Scientist: The surface this antibody Fv covers includes helices, strands and connecting loops on its target, a bacterial ABM domain-containing protein.

The target sequence is: MSQFTNIAFIRARSGKTEVLGQQLMSLIAPSRHEPGCLAYTIHQGRDEPNEWFIHEVWRSPEDLAAHLERPYVKAFLAQLPALMDGEIDMRAFQLIDLEPA

The starting Fv is: VH: EVQLLESGGGLVQPGGSLRLSCAASGFYFIIYTISWVRQAPGKGLEWVSSIFGAGGTTYYADSVKGRFTISRDNSKNTLYLQMNSLRAEDTAVYYCARLSRLSSSRFHVKHVWGQGTTVTVSS VL: QAVLTQPASLSASPGASASLTCTLRSGINVGDYSIYWYQQKPGSPPQYLLRYKSDSDKQQGSGVPSRFSGSKDASANAGILLISGLQSEDEADYYCMIYDDDLRVFGGGTKLTVL

A model of the two together, with the target as the first chain:
């Protein structure tokens, strides 16, 4: 089982910052209830408030793929063309950490 | 290792039909806009059509509206282009491409092109 | 009127610089657009080079040498791809592109010859 970290950056269209934030927040509870979800948080840019990112950790890349097929995620994705400037920038990361002392 | 692989090109008579496929791998297909871009022999690039992720919103160049239909099967990571009422001017190499819109320097979205598939419309 | 106009050809010497232009039609302003640039060598698909909107809003493609850079000439309503220190492998076709809302629009392309 290979833990999988994903960061998804999303930029709001002009005037859509709050609406995009509300839609992103609506994903938190249902995402955390999925058995493959280990972490799911929403972050807003401090210097650029229209930029957001989702920090998500899944048991596997397959669990993220399944998440993206959920009806509530598809409903969110369908709204993005009206809310998002550009496209989602989704990037995978590997945790690098030290052994505890 | 984002990859796009086109198939389905061939020789077809004017007025005929052909369906192109593009197999995608190395990224979460459902969240990205994918496009068809064509290049006639000795000519430049011409955008043909795009389809947005899960929403399936589609856009077409005026030159193909009403004749071409773009679609995607997200469960198979495959993009399609159904080409009907083909004309000689549709002769081209057809590329499947991820032409991501970049809204700021902080976004790191890759642009990826397939190798292309050749469509020849000739009597 | 074509949305983007590029000269059909351009020649330059090895080691020199080439300035490839991408002129937007009247009625739209280059200042409002990110200009995307692609290189295409014979027999190959295009490859992404860079995007330029402003000096603070630009992106170099992965593995693209720093001798490729973007700029704009506002008085000419044009995006510019600058290639400095020209090498023989820079001989290729070059295309610009913009987004017109959700549509993609390519220029006609410039064939760069390195003599």
């Amino acid at each position: 089982m290979s833990q999988f970290t994903n960061i998804a950056f999303i930029r709001a269209r002009s005037g859509k910052t709050e609406v995009l934030g509300q839609q992103l927040m609506s994903l938190i509870a249902p995402s955390r209830h999925e058995p493959g979800c280990l972490a799911y948080t929403i972050h807003q840019g401090r210097d650029e408030p229209n930029e957001w990112f989702i920090h998500e950790v899944w048991r596997s890349p397959e669990d993220l793929a399944a998440h993206l097929e959920r009806p509530y995620v598809k409903a969110f994705l369908a709204q993005l063309p009206a809310l998002m400037d550009g496209e989602i920038d989704m990037r995978a990361f590997q945790l690098i950490d030290l052994e505890p002392a | 290792e984002v990859q796009l692989l086109e198939s389905g090109g061939g020789l077809v008579q004017p007025g005929g039909s052909l369906r192109l496929s593009c197999a995608a791998s190395g990224f979460y297909f459902i969240i990205y806009t994918i496009s068809w871009v064509r290049q006639a022999p000795g000519k430049g690039l011409e955008w043909v059509s795009s389809i947005f992720g899960a929403g399936g919103t589609t856009y077409y160049a005026d030159s193909v509206k009403g004749r071409f239909t773009i679609s995607r099967d997200n469960s198979k990571n495959t993009l399609y282009l159904q080409m009907n009422s083909l004309r000689a001017e549709d002769t081209a190499v057809y590329y499947c491409a991820r032409l991501s819109r970049l809204s700021s320097s902080r976004f790191h979205v890759k642009h990826v092109w397939g190798q292309g598939t050749t469509v020849t419309v000739s009597s | 009127q074509a949305v983007l106009t590029q000269p059909a050809s351009l020649s330059a010497s090895p080691g020199a610089s080439a300035s490839l232009t991408c002129t937007l039609r009247s009625g739209i302003n280059v200042g409002d657009y990110s200009i995307y640039w692609y290189q295409q060598k014979p027999g190959s698909p295009p490859q992404y080079l860079l995007r330029y909107k402003s000096d603070s809003d630009k992106q170099q493609g992965s593995g693209v040498p720093s001798r490729f850079s973007g700029s704009k000439d506002a008085s000419a309503n044009a995006g510019i791809l600058l290639i400095s220190g020209l090498q023989s492998e820079d001989e290729a076709d070059y295309y610009c592109m913009i987004y017109d809302d959700d549509l993609r629009v390519f220029g006609g392309g410039t064939k760069l010859t390195v003599l």

How do they meet?

Colleague: VH CDR-H1 and CDR-H2 lie mainly against the helices, while CDR-H3 reaches the strands and an acidic loop. All structures and binding effects here are computed, not measured. Numbering runs sequentially along each chain, and residues without a VH or VL label belong to the target. Each variant is compared with the parent, the best design so far.

Scientist: What does VH Y32D do in CDR-H1?

Colleague: It ranks worse. The tyrosine only grazes E87, I88 and M90. Aspartate might be unwelcome beside acidic E87, but this variant cannot be modelled reliably, so that is conjecture.

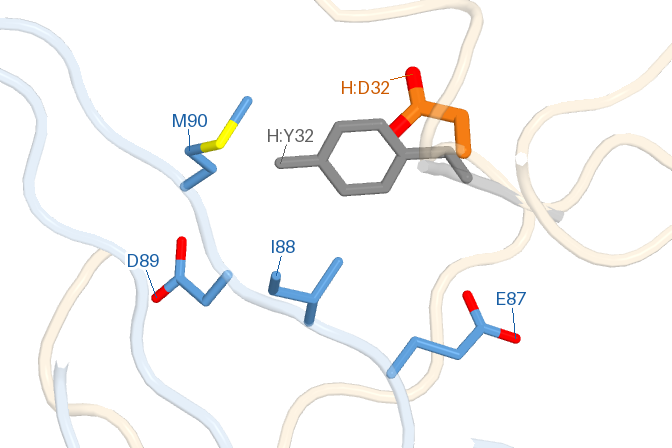
VH Y32D near target E87, I88, D89 and M90, with the old side chain gray, the new one orange and target residues blue. Throughout, dashed lines are the polar contacts of just the one model drawn; the text counts only contacts that most of the models share.

Scientist: And its neighbour, with VH I31M?

Colleague: Computed binding goes down sharply. The isoleucine sits against a hydrophobic patch formed by L68, L77, I88 and M90. A longer, more flexible methionine may fit less snugly, though its placement is too uncertain to tell.

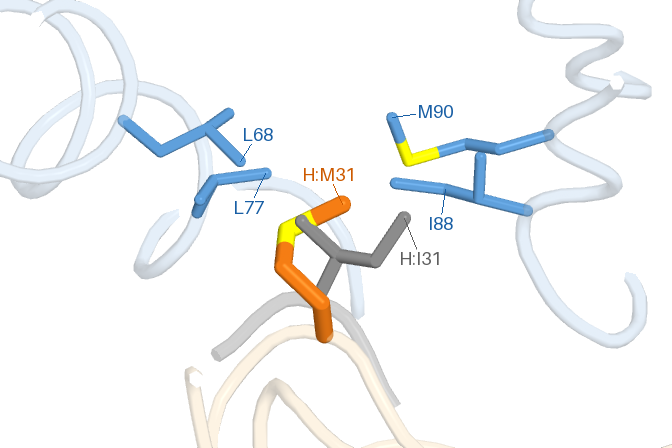
VH I31M with target L68, L77, I88 and M90.

Scientist: What about a ring there, VH I31W?

Colleague: That is predicted to bind worse. Tryptophan reaches the same patch, but the Fv shifts. CDR-H3 gains contacts with I10, R11 and D89, while VH Y28 loses A65 and L68, and VH I30 loses L68. The bulky ring seems to push its neighbours off the helix.

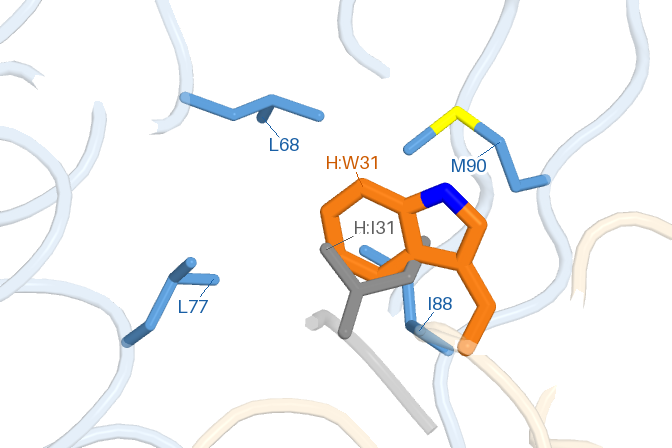
VH I31W with target L68, L77, I88 and M90.

Scientist: How does VH F107S fare in CDR-H3?

Colleague: It ranks better and becomes the parent. Phenylalanine rests against F9, I10, R11 and D89, whereas serine just brushes D89 and R91. The backbone of VH R101 gains a hydrogen bond to E87, and VH S103 lets go of D85. Removing the ring may let the loop settle more comfortably, though the contacts alone do not explain the gain.

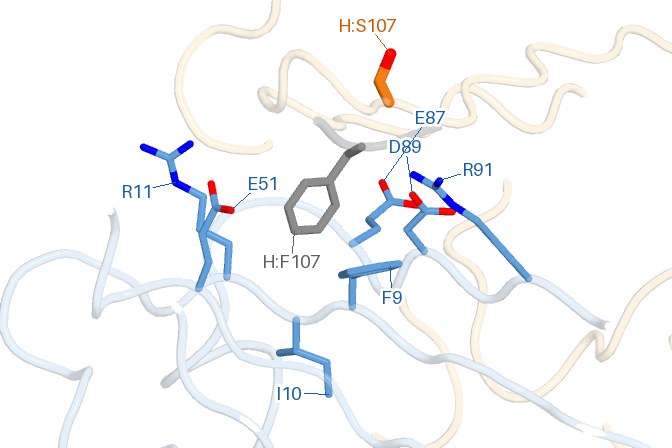
VH F107S with target residues including F9, I10, R11, D89 and R91.

Scientist: What happens with the adjacent mutation, VH H108R?

Colleague: Predicted binding is essentially unchanged, so histidine stays. In this parent it has only slight contact with D89 and R91. Arginine makes a hydrogen bond to D89 through its backbone, and contacts form elsewhere with L77 and E87. However, it puts a positive charge beside R91, which may cancel those gains.

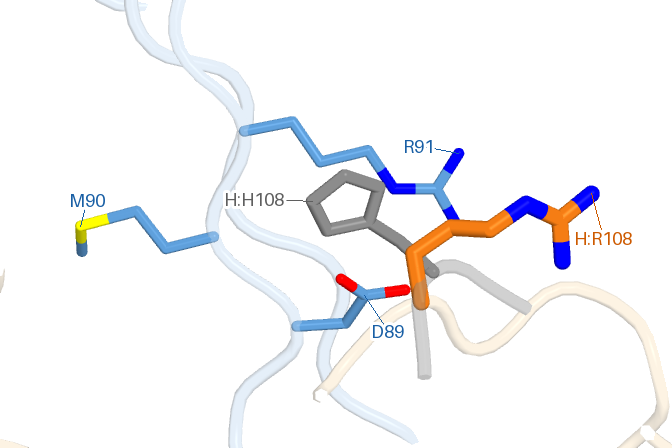
VH H108R with target D89, M90 and R91.

Scientist: And VH G56D, in CDR-H2?

Colleague: Computed binding goes up, and the mutation is carried forward. Glycine has no lasting contact, while aspartate rests on A78. VH I30 and VH F52 take over from VH A54 against L77, and VH Y28 hydrogen-bonds to the P61 backbone. VH R101 loses a salt bridge to D85 but escapes the positive charge of R13. Better seating along the helices may account for the improvement.

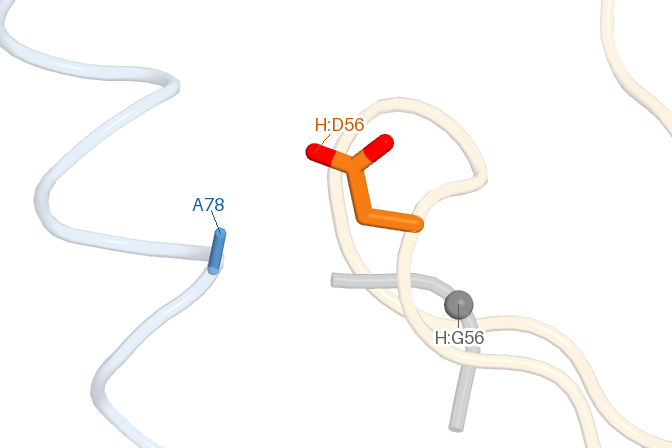
VH G56D with target A78.

Scientist: What does aspartate do in CDR-H1, as VH Y28D?

Colleague: This variant ranks far worse. Tyrosine lies across L64, A65, L68 and M90 and bonds to the P61 backbone, whereas aspartate scarcely reaches L64 and M90. Contacts elsewhere with E69, K74 and L77 also go. A new salt bridge from VL D102 to R13 apparently cannot make up for putting a short, charged group on a hydrophobic surface.

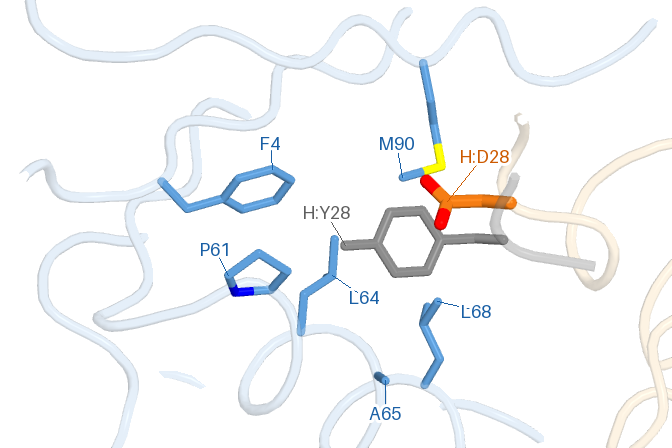
VH Y28D with target F4, P61, L64, A65, L68 and M90.

Scientist: How about VH T33Y in the same loop?

Colleague: Predicted binding is improved, making this the parent. Threonine hydrogen-bonds to E87, while tyrosine leans against it. E87 loses its salt bridge with VL R104 but gains a bond to the backbone of VH R101, whose charge is again near R13. The ring's broader contact may outweigh the polar interactions given up.

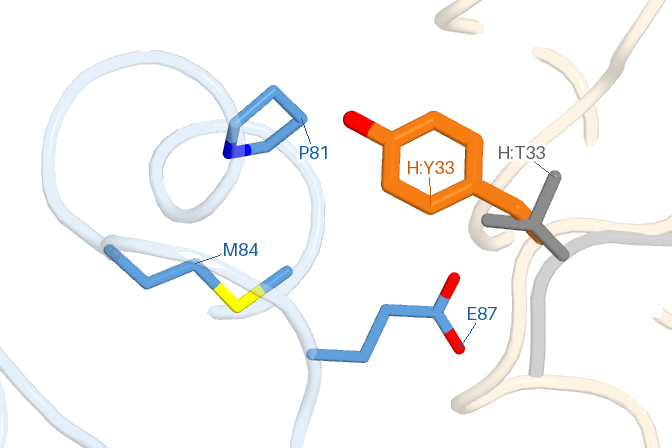
VH T33Y with target P81, M84 and E87.

Scientist: What about VH Y28Q, which adds no charge?

Colleague: It is predicted to bind worse. Of the tyrosine's contacts with L64, A65, L68 and M90, glutamine keeps only L68. Both replacements here shrink the covered surface, suggesting that the ring matters and that charge is not the whole problem.

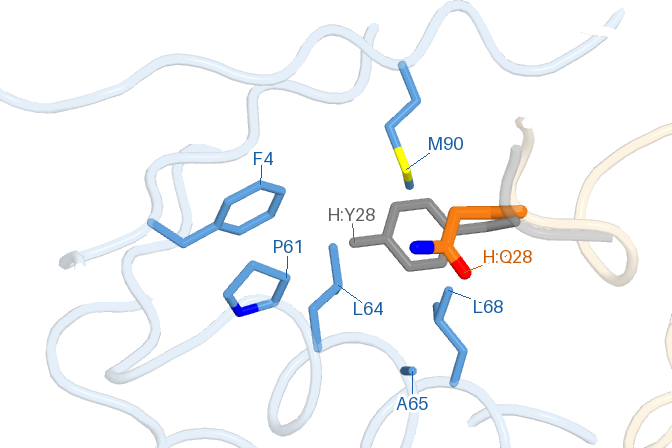
VH Y28Q with target F4, P61, L64, A65, L68 and M90.

Scientist: And exchanging rings with VH Y33H?

Colleague: Predicted binding is reduced. Histidine lies against E87 as tyrosine does and adds hydrogen bonds to it. VH S100 also meets E87, but VH R101 loses its backbone bond there. As with threonine, direct hydrogen bonding seems worth less than the arrangement tyrosine supports.

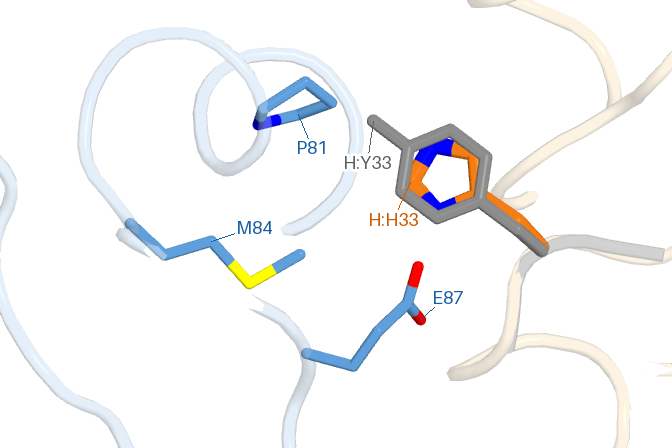
VH Y33H with target P81, M84 and E87.

Scientist: Back in CDR-H3, what does VH S104V do?

Colleague: It ranks about the same, and serine stays. Serine only skims R11, and valine only skims R11 and E51, so neither appears to contribute much.

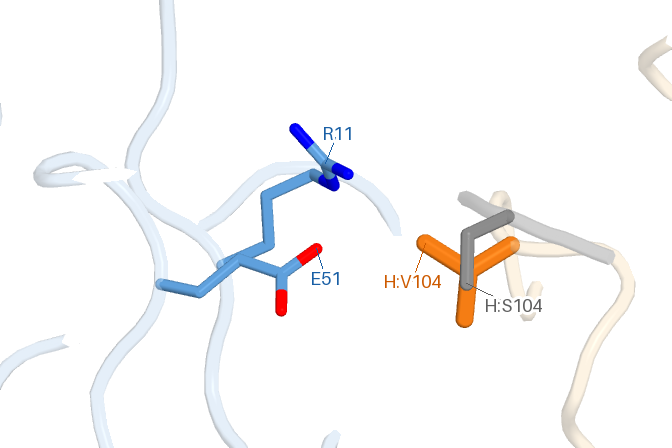
VH S104V with target R11 and E51.

Scientist: How does VH I31F compare in CDR-H1?

Colleague: It is predicted to bind far worse. Phenylalanine still meets L68, L77, I88 and M90, but VH Y28 loses A65 and M90, and VH I30 loses K74. The patch seems to favor isoleucine's compact, branched shape. Size alone cannot be the explanation, because the larger tryptophan costs less than phenylalanine or methionine.

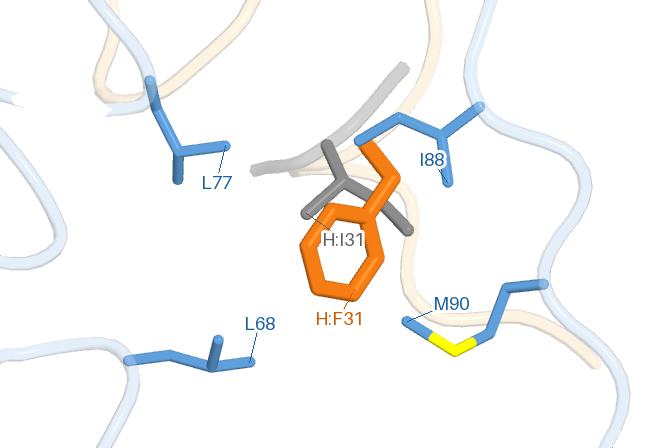
VH I31F with target L68, L77, I88 and M90.

Scientist: What about proline in CDR-H3, VH S100P?

Colleague: Computed binding holds about level, so the parent stays. Proline makes fuller contact with E87 than serine's glancing touch, with no evident benefit.

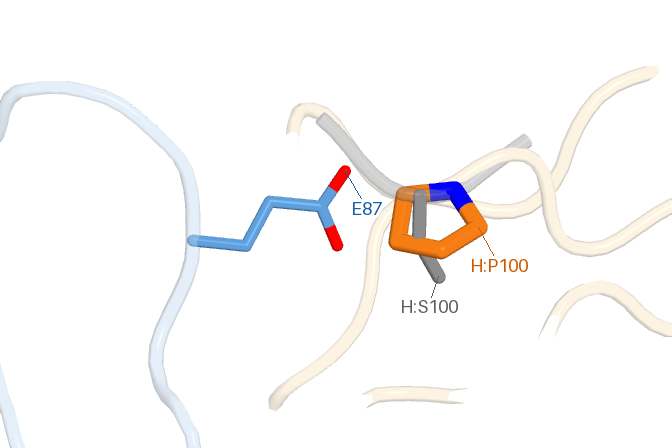
VH S100P with target E87.

Scientist: And lengthening the CDR-H2 acid with VH D56E?

Colleague: The ranking hardly moves, and aspartate is kept. Glutamate retains the A78 contact and adds a hydrogen bond to its backbone, while VH R101 and E87 bond backbone to backbone. The cost of ordering a longer side chain may offset these additions.

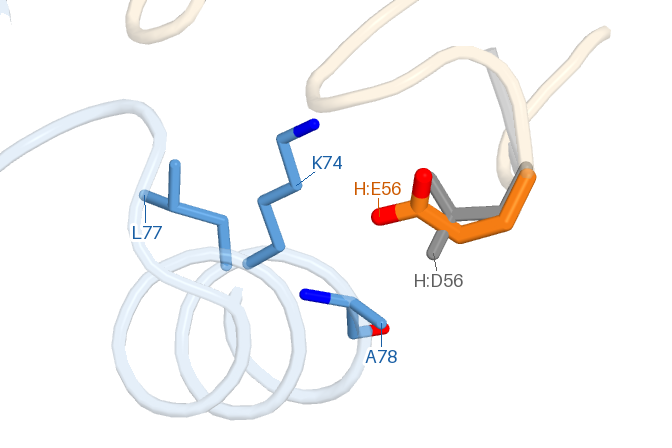
VH D56E with target K74, L77 and A78.

Scientist: What does removing a CDR-H1 hydroxyl do, in VH Y32F?

Colleague: Predicted binding is about unchanged, so tyrosine remains. Phenylalanine still grazes E87 and I88, though no longer M90, and VH R72 gains a salt bridge to E69. Given the aspartate result, the ring may be useful here while the hydroxyl is dispensable.

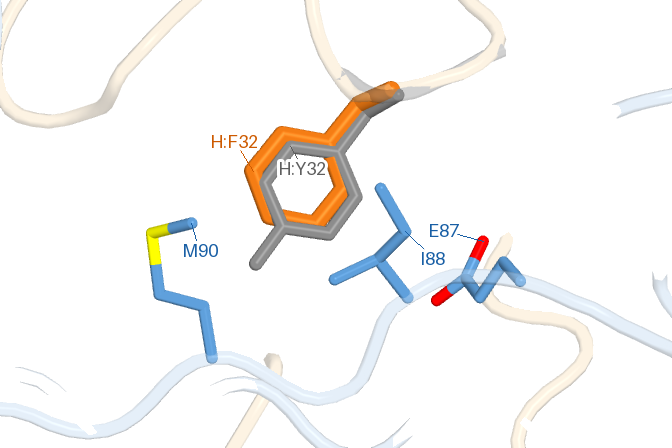
VH Y32F with target E87, I88 and M90.

Scientist: Which design ranks best overall?

Colleague: The one carrying VH T33Y/G56D/F107S, with VL unchanged. It is predicted to bind far better than the start, and its interface is modelled with confidence.

Its sequence is: VH: EVQLLESGGGLVQPGGSLRLSCAASGFYFIIYYISWVRQAPGKGLEWVSSIFGAGDTTYYADSVKGRFTISRDNSKNTLYLQMNSLRAEDTAVYYCARLSRLSSSRSHVKHVWGQGTTVTVSS VL: QAVLTQPASLSASPGASASLTCTLRSGINVGDYSIYWYQQKPGSPPQYLLRYKSDSDKQQGSGVPSRFSGSKDASANAGILLISGLQSEDEADYYCMIYDDDLRVFGGGTKLTVL

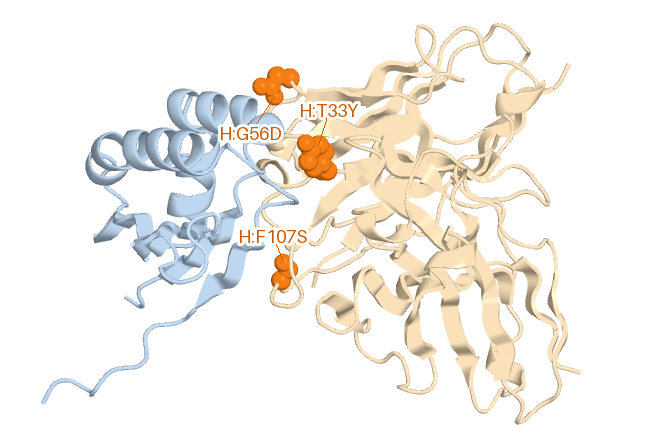
The whole final complex, with the target pale blue, the binder pale orange and side chains that differ from the start as orange spheres.

Scientist: So what does this target want from a binder?

Colleague: The predictions favor well-fitted hydrophobic contact from CDR-H1: tyrosine at VH 28 across L64, A65, L68 and M90, and isoleucine at VH 31 against L68, L77, I88 and M90. They also favor tyrosine at VH 33 against E87, either aspartate or glutamate at VH 56 on A78, and a small serine over phenylalanine at VH 107. VH I30 and VH F52 extend the helical contact, and VH R106 forms a salt bridge with E51, although no variant tests them.

The changes to avoid are smaller polar residues at VH 28, methionine or aromatic rings at VH 31, and aspartate at VH 32. Extra hydrogen bonds alone are a poor guide here, since several variants gain them without any improvement in predicted binding.